Q: The target is a four helix bundle protein from a Gemmatimonadaceae bacterium.

Target sequence: MEIWQRAHAMAMDVHRASGRMRGATHVSLRNQLVRAAMSVPTNIVEGRAQRTEPDFRRFLGYAVASLDEVEYHLIVARDIKAMKDPDFRSLLAQVTLIRKQTHALIKKLKPAATSQKSR

Starting binder: QKEDDDDDDDDKFEKIRQVVRKIVKGFRKFMAEMEEDGGDDDDDDDEAEEALRKYAKYFQIIIELLR

Co-folded model of the target and the binder:
């Protein structure tokens, strides 16, 4: 499953880049970044194991939310100079691609039967 | 809810789902341990990468089985 493989590779790259982040004093940011990044492939795998397409789609939604968290933490890490620009650009490109492919998969899956609760 | 009236594919798929839950739980525990370790130790990073590789192999097998 290609989106899972890309999400896992991104999470490993985030982990390596987090080891290069300046100063142990950024532990909270580093931990939040790594946790968000690893949640992406974890949600994809857990979603793939669901019984129904609406449930799989729901977990892919969680994966997208985790991708948004990764992007936010990457921006913060660059802005406070905890992450170097090459790491930031590489990881952001991976996040953007995975988000696009994840949305494409979401569109292929059956949604829940009703969404009246959302109004 | 105790009505497992089938010994068919539903039972197999449910067993696969339980294995996935265990692996995901172990992986989440591993992620939490990395968060607690938040130190500068390079040895931790190498072990974390090795553990990620092992989980990736398990997840890849699971995804192929669930294809």

A: All structures and binding changes here are predictions, not measurements.

Q: Trial 1 makes Arg17→Gln and Met31→Tyr in binder helix 1, and Gln60→Phe in helix 2. What happens?

A: The starting binder has no reliable placement on the target, and predicted binding is reduced. The variant also lacks one, so contacts offer no explanation.

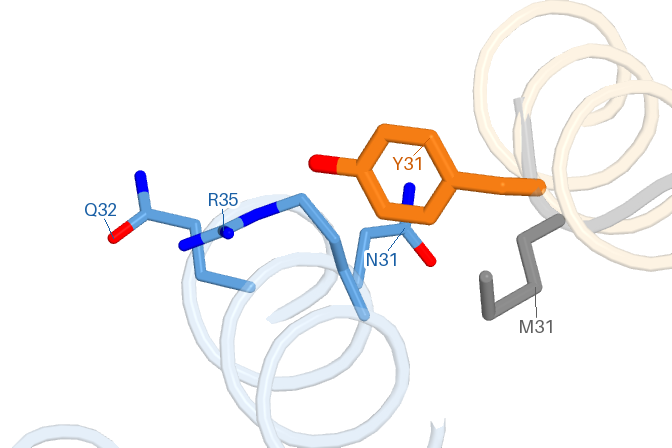
Met31→Tyr near target Asn31, Gln32 and Arg35, with the old side chain gray, the new orange and target residues blue. Only one of the repeated predictions is pictured each time, with dashes for its possible hydrogen bonds; the text goes by what most predictions agree on, which may be fewer bonds.

Q: Trial 2 combines Val20→Lys and Arg28→Tyr in helix 1 with Gly39→Glu in the loop. How does it fare?

A: The set is predicted to be harmful. Neither design docks convincingly, leaving the cause unclear.

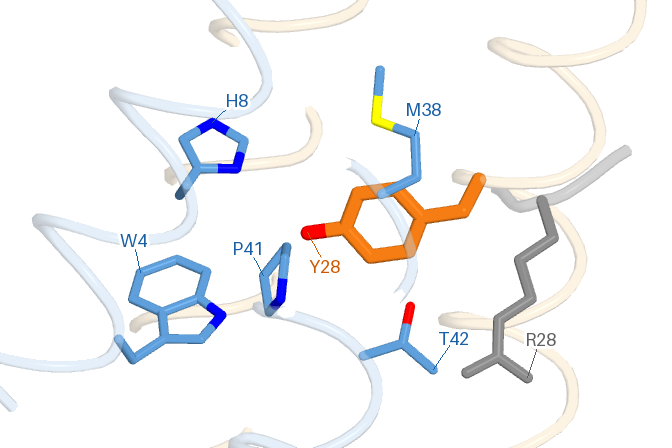
Arg28→Tyr with target Trp4, His8 and Met38.

Q: And trial 3, with Arg17→Tyr, Glu49→Gln in helix 2 and Arg67→Tyr at the tail?

A: Predicted binding is reduced, again without trustworthy contacts. The starting binder remains the parent, the design receiving further edits.

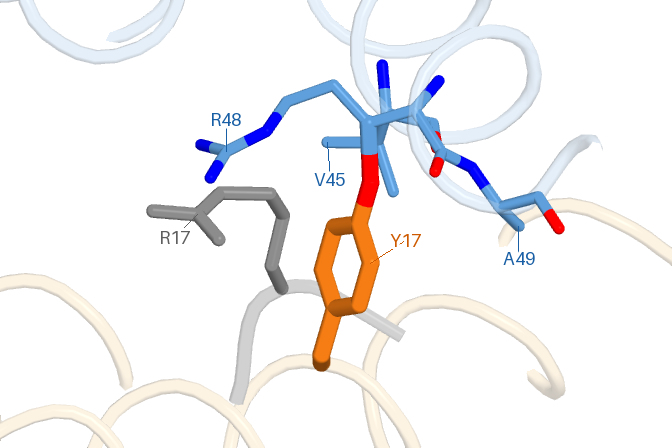
Arg17→Tyr with target Val45, Arg48 and Ala49.

Q: Trial 4 makes Asp11→Glu in helix 1, plus Ala56→Thr and Ile63→Val in helix 2. What follows?

A: Predicted binding is improved, and this becomes the parent. The binder now has a defined position, with Thr56 against target His8 and Val63 against target Trp4, while Glu11 makes no lasting contact. The compact branched side chains may suit those rings, though no edit can be credited alone.

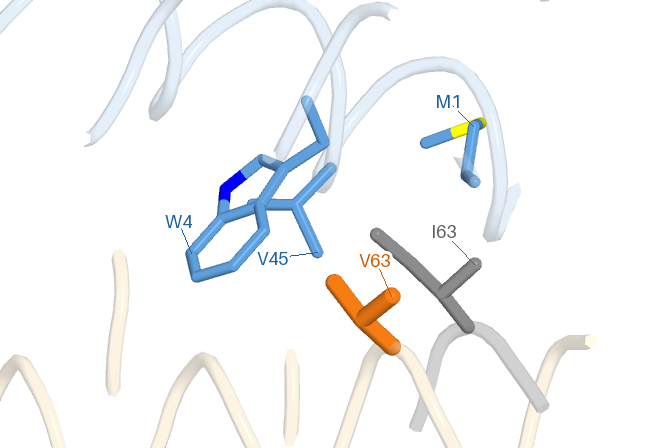
Ile63→Val with target Met1, Trp4 and Val45.

Q: What about Asp37→Asn, in the loop, for trial 5?

A: Asp37 has no stable target contact. The edit is predicted to be helpful and is kept. Asn37 has none either, but binder Glu35 gains a backbone hydrogen bond to target Asn31 and leaves target Gln32. Removing a charge may let this acidic stretch settle differently.

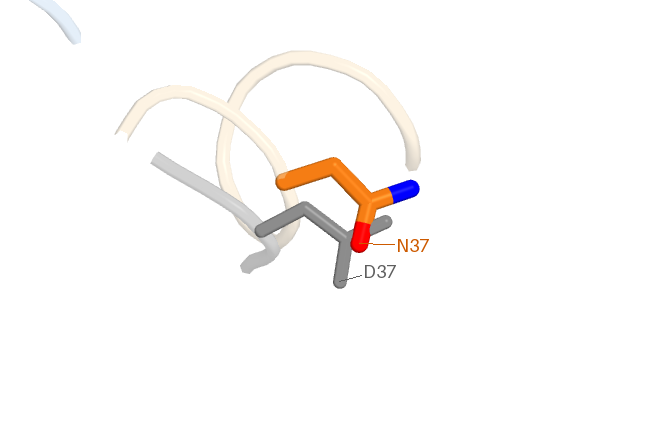
Asp37→Asn, with no target residue near enough to draw.

Q: Trial 6 brings Arg17→Ile, Glu49→Gln and, late in helix 2, Leu66→Met. What do these positions touch?

A: Arg17 lies against target Ala49 and Arg51, hydrogen bonding to the former's backbone. Glu49 hydrogen bonds to target His15, and Leu66 meets target Arg48 and Ala49. Predicted binding is greatly reduced, with no dependable docking. Disrupted hydrogen bonds could contribute.

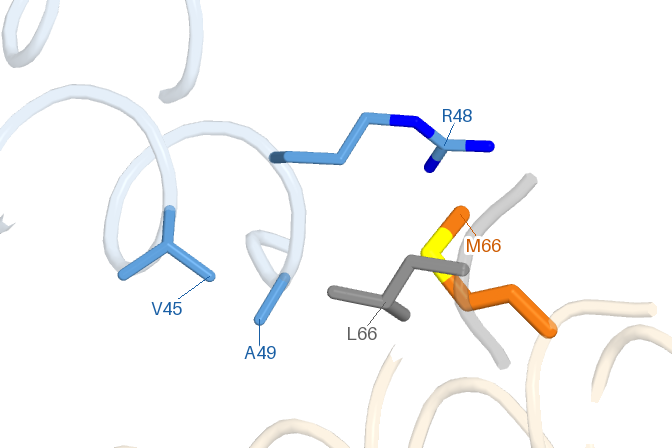
Leu66→Met with target Val45, Arg48 and Ala49.

Q: How about trial 7: Phe27→Gln and Arg28→Leu in helix 1, with Leu66→Ala?

A: Phe27 rests on target Met38. Arg28 touches target Thr42, hydrogen bonds to its Asn43 and forms a salt bridge with its Glu46. The edits are predicted to be very harmful. Placement becomes uncertain, plausibly because a charge pair and two hydrophobic contacts are weakened or lost together.

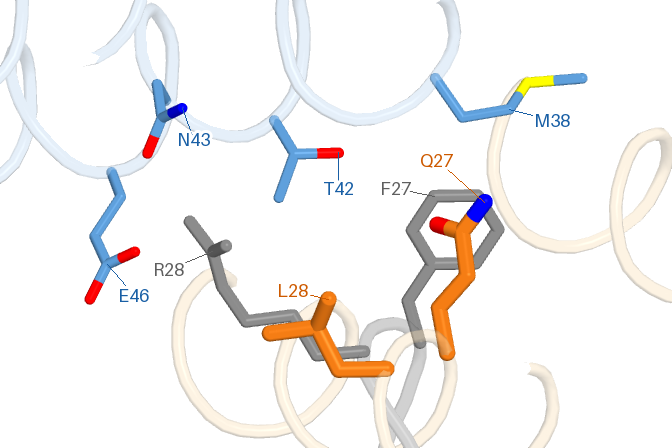
Arg28→Leu and Phe27→Gln with target Met38, Thr42, Asn43 and Glu46.

Q: What comes of Met31→Ala, Glu49→Asp and Thr56→Val in trial 8?

A: On the target, Met31 covers Arg35 and Met38, Glu49 reaches His15, and Thr56 meets His8. Predicted binding is sharply reduced, and no clear arrangement emerges. Alanine and aspartate may fall short of their partners, while valine lacks threonine's hydroxyl.

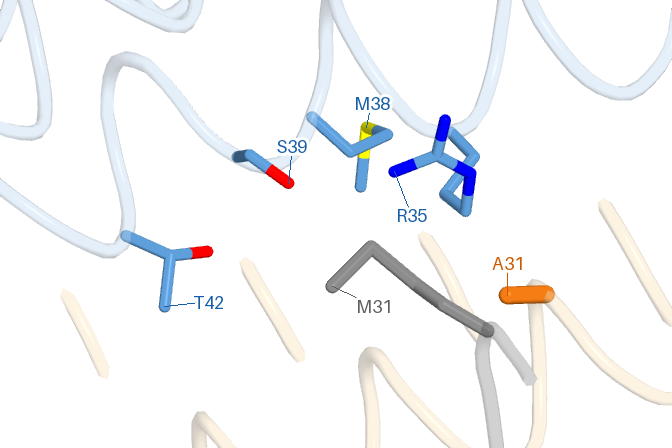
Met31→Ala with target Arg35 and Met38.

Q: Trial 9 is Arg17→Leu alone. What does it show?

A: Arg17 bonds to the target backbone but sits near the like charge of target Arg51. Replacing it is predicted to be very harmful, leaving the binder without a settled position. The hydrogen bond probably outweighs the repulsion in this parent, consistent with the sets containing glutamine, tyrosine or isoleucine here.

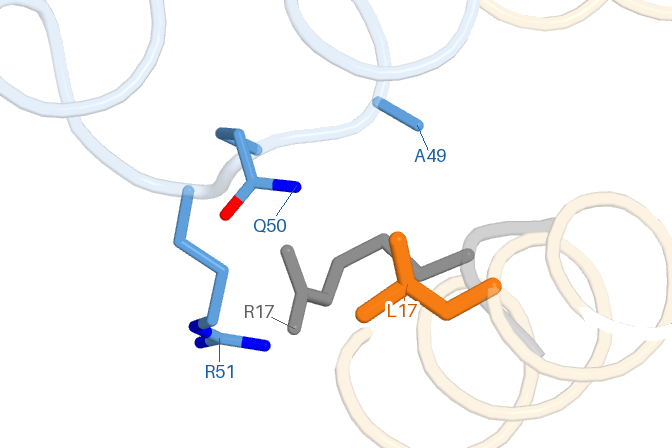
Arg17→Leu with target Ala49, Gln50 and Arg51.

Q: And Val24→Ala, in helix 1, for trial 10?

A: Val24 nestles against target Thr42 and Glu46. Predicted binding is greatly reduced and the docking turns unreliable. Although alanine favors helices, it likely leaves this space underfilled.

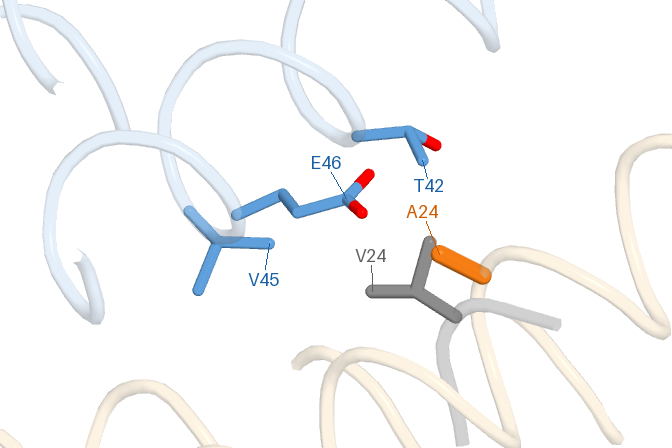
Val24→Ala with target Thr42, Val45 and Glu46.

Q: Trial 11 makes Val24→Gly, Arg28→Leu and Glu35→Arg along helix 1. What is the result?

A: Val24 and Arg28 both meet target Thr42 and Glu46, while Glu35 forms a salt bridge with target Arg35. The combination is predicted to be very harmful, with no credible complex. Glycine probably loses packing as alanine does, both salt bridges become impossible, and the new arginine may repel target Arg35.

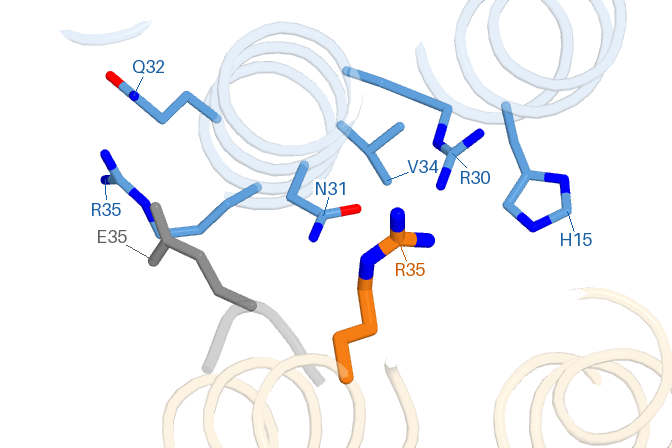
Glu35→Arg with target Arg30, Asn31 and Arg35.

Q: What does Phe59→Ile in helix 2 do in trial 12?

A: Phe59 contacts target Trp4 and Val45. Predicted binding is strongly reduced, and the binder's position is unresolved. Isoleucine is also hydrophobic, so the ring's reach and flat shape seem to matter.

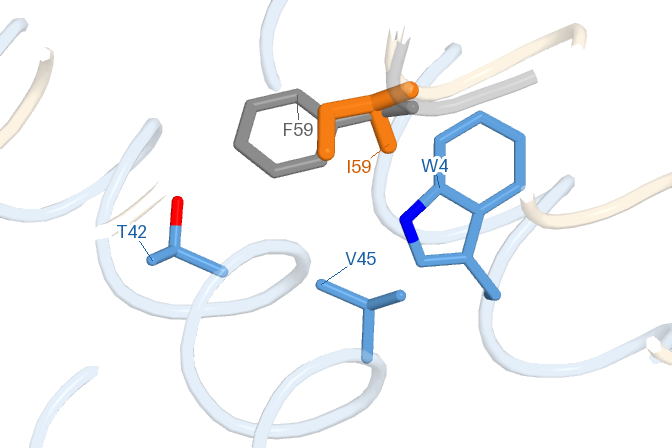
Phe59→Ile with target Trp4, Thr42 and Val45.

Q: Trial 13 joins Phe30→Tyr in helix 1, Gly38→Ile in the loop and Gln60→Asn in helix 2. How does it compare?

A: Phe30 has no persistent contact, Gly38 grazes target Val27, Arg30 and Asn31, and Gln60 leans on target Trp4. Predicted binding is greatly improved, making this the parent.

Tyr30 hydrogen bonds to target His15 and also lies against target Val34 and Met38. Ile38 only brushes target Val27, and Asn60 has no regular partner. The binder shifts: its Asp10 replaces its Glu14 in a salt bridge with target Arg51, Phe13 meets that arginine, and Ile16 takes over from Arg17 at target Ala49. Tyrosine's hydroxyl may anchor this arrangement, but its effect is not isolated.

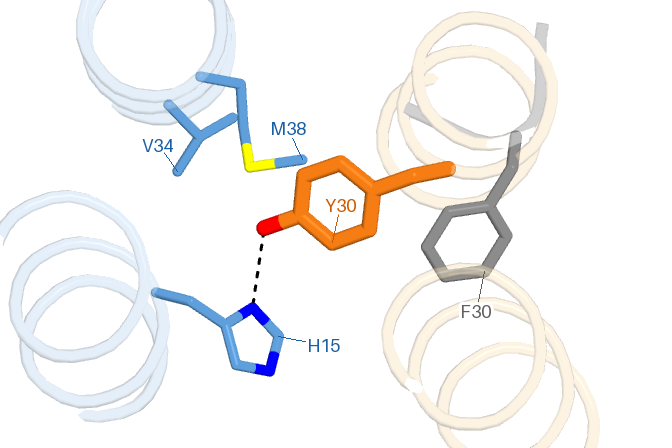
Phe30→Tyr with target His15, Val34 and Met38.

Q: What about trial 14, Phe13→His in helix 1?

A: Phe13 lies against target Arg51. The edit is predicted to be very harmful. His13 touches the same residue, so the contacts do not explain the loss; perhaps a smaller, more polar ring covers arginine less well.

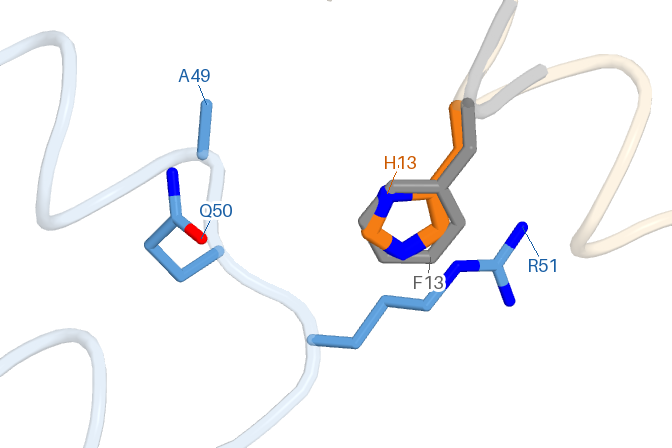
Phe13→His with target Ala49, Gln50 and Arg51.

Q: And Leu52→Tyr in helix 2, for trial 15?

A: Leu52 sits among target Met12, His15 and Met38. Predicted binding is greatly reduced, without a convincing fit. Tyrosine is probably too bulky or polar for this spot.

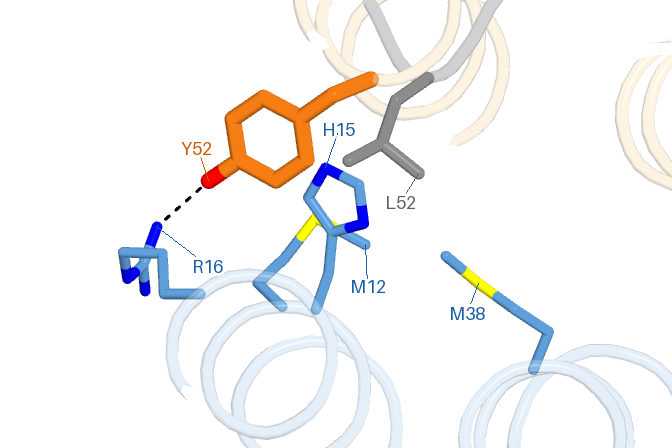
Leu52→Tyr with target Met12, His15 and Met38.

Q: Trial 16 pairs Met34→Arg in helix 1 with Phe59→Met and Val63→Met. What changes?

A: Met34 touches target Arg30 and Val34. Phe59 now spans target Trp4, His8, Pro41 and Val45, and Val63 shares that tryptophan. The set is predicted to be very harmful, leaving no secure placement. Arginine may repel target Arg30, and methionine, like isoleucine, cannot supply the ring at position 59.

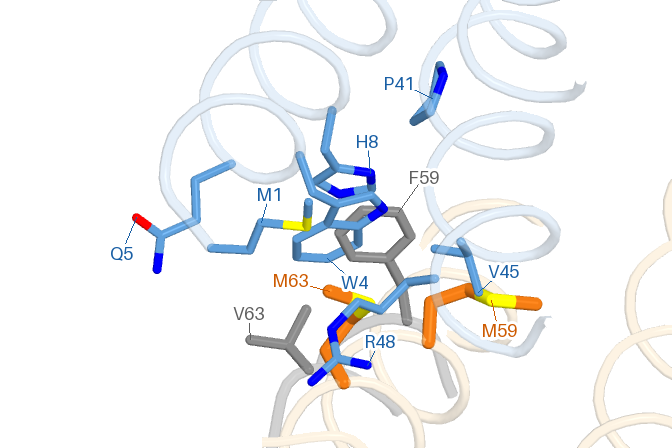
Phe59→Met and Val63→Met with target Trp4, His8, Pro41 and Val45.

Q: How does Glu35→Asp fare in trial 17?

A: In this parent, Glu35 only skims target Asn31 and Arg35. Predicted binding is sharply reduced, even though Asp35 gains a salt bridge with target Arg35 and binder Val24 regains target Glu46. Binder Met34 loses its backbone hydrogen bond to target Arg30, suggesting that the shorter acid pairs at its neighbor's expense.

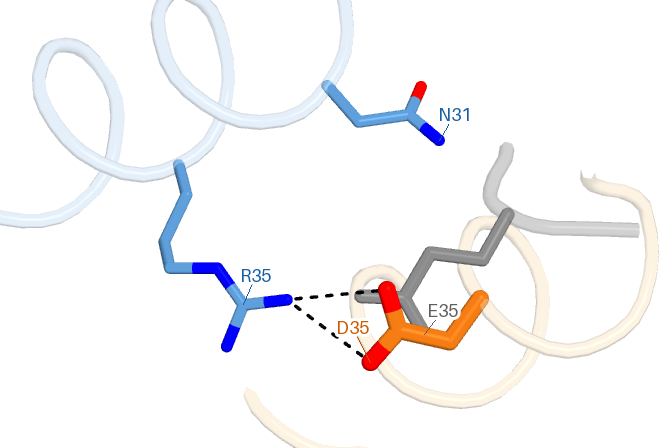
Glu35→Asp with target Asn31 and Arg35.

Q: Which design is best overall?

A: The trial 13 design, with predicted binding greatly improved over the start. It carries Asp11→Glu, Phe30→Tyr, Asp37→Asn, Gly38→Ile, Ala56→Thr, Gln60→Asn and Ile63→Val.

Final binder: QKEDDDDDDDEKFEKIRQVVRKIVKGFRKYMAEMEENIGDDDDDDDEAEEALRKYTKYFNIIVELLR

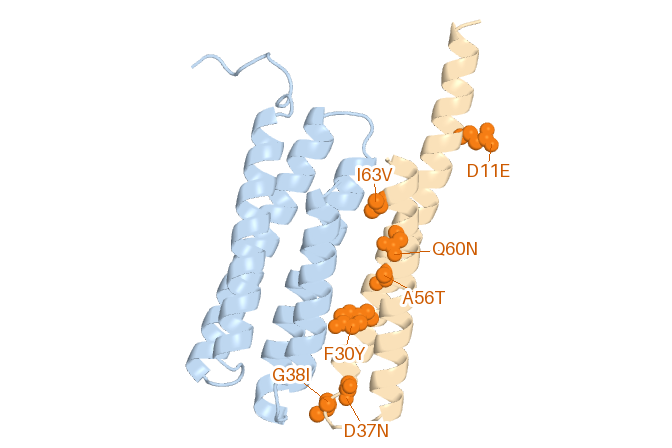
The final complex, with the target pale blue, the binder pale orange and side chains differing from the start as orange spheres.

Q: What does this target want from a binder?

A: The predictions favor closely fitted hydrophobic side chains on two helices, supported by hydrogen bonds. On binder helix 2, that means an aromatic Phe59 and compact Val63 at target Trp4, Leu52 at target Met12 and Met38, and Leu66 at target Arg48 and Ala49. Polar Glu49, Tyr55 and Thr56 bond to target His15, Thr42 and His8, respectively.

On helix 1, they favor Tyr30 reaching target His15, with Phe27, Met31 and Met34 covering the target from Arg30 to Met38, and an acidic Asp10 and aromatic Phe13 at target Arg51.

They disfavor histidine at binder position 13, tyrosine at 52, losing the ring at 59 and shortening Glu35, even for a salt bridge. Shrinking Val24 or making Arg17 hydrophobic is also predicted to be very harmful, at least before the binder shifts.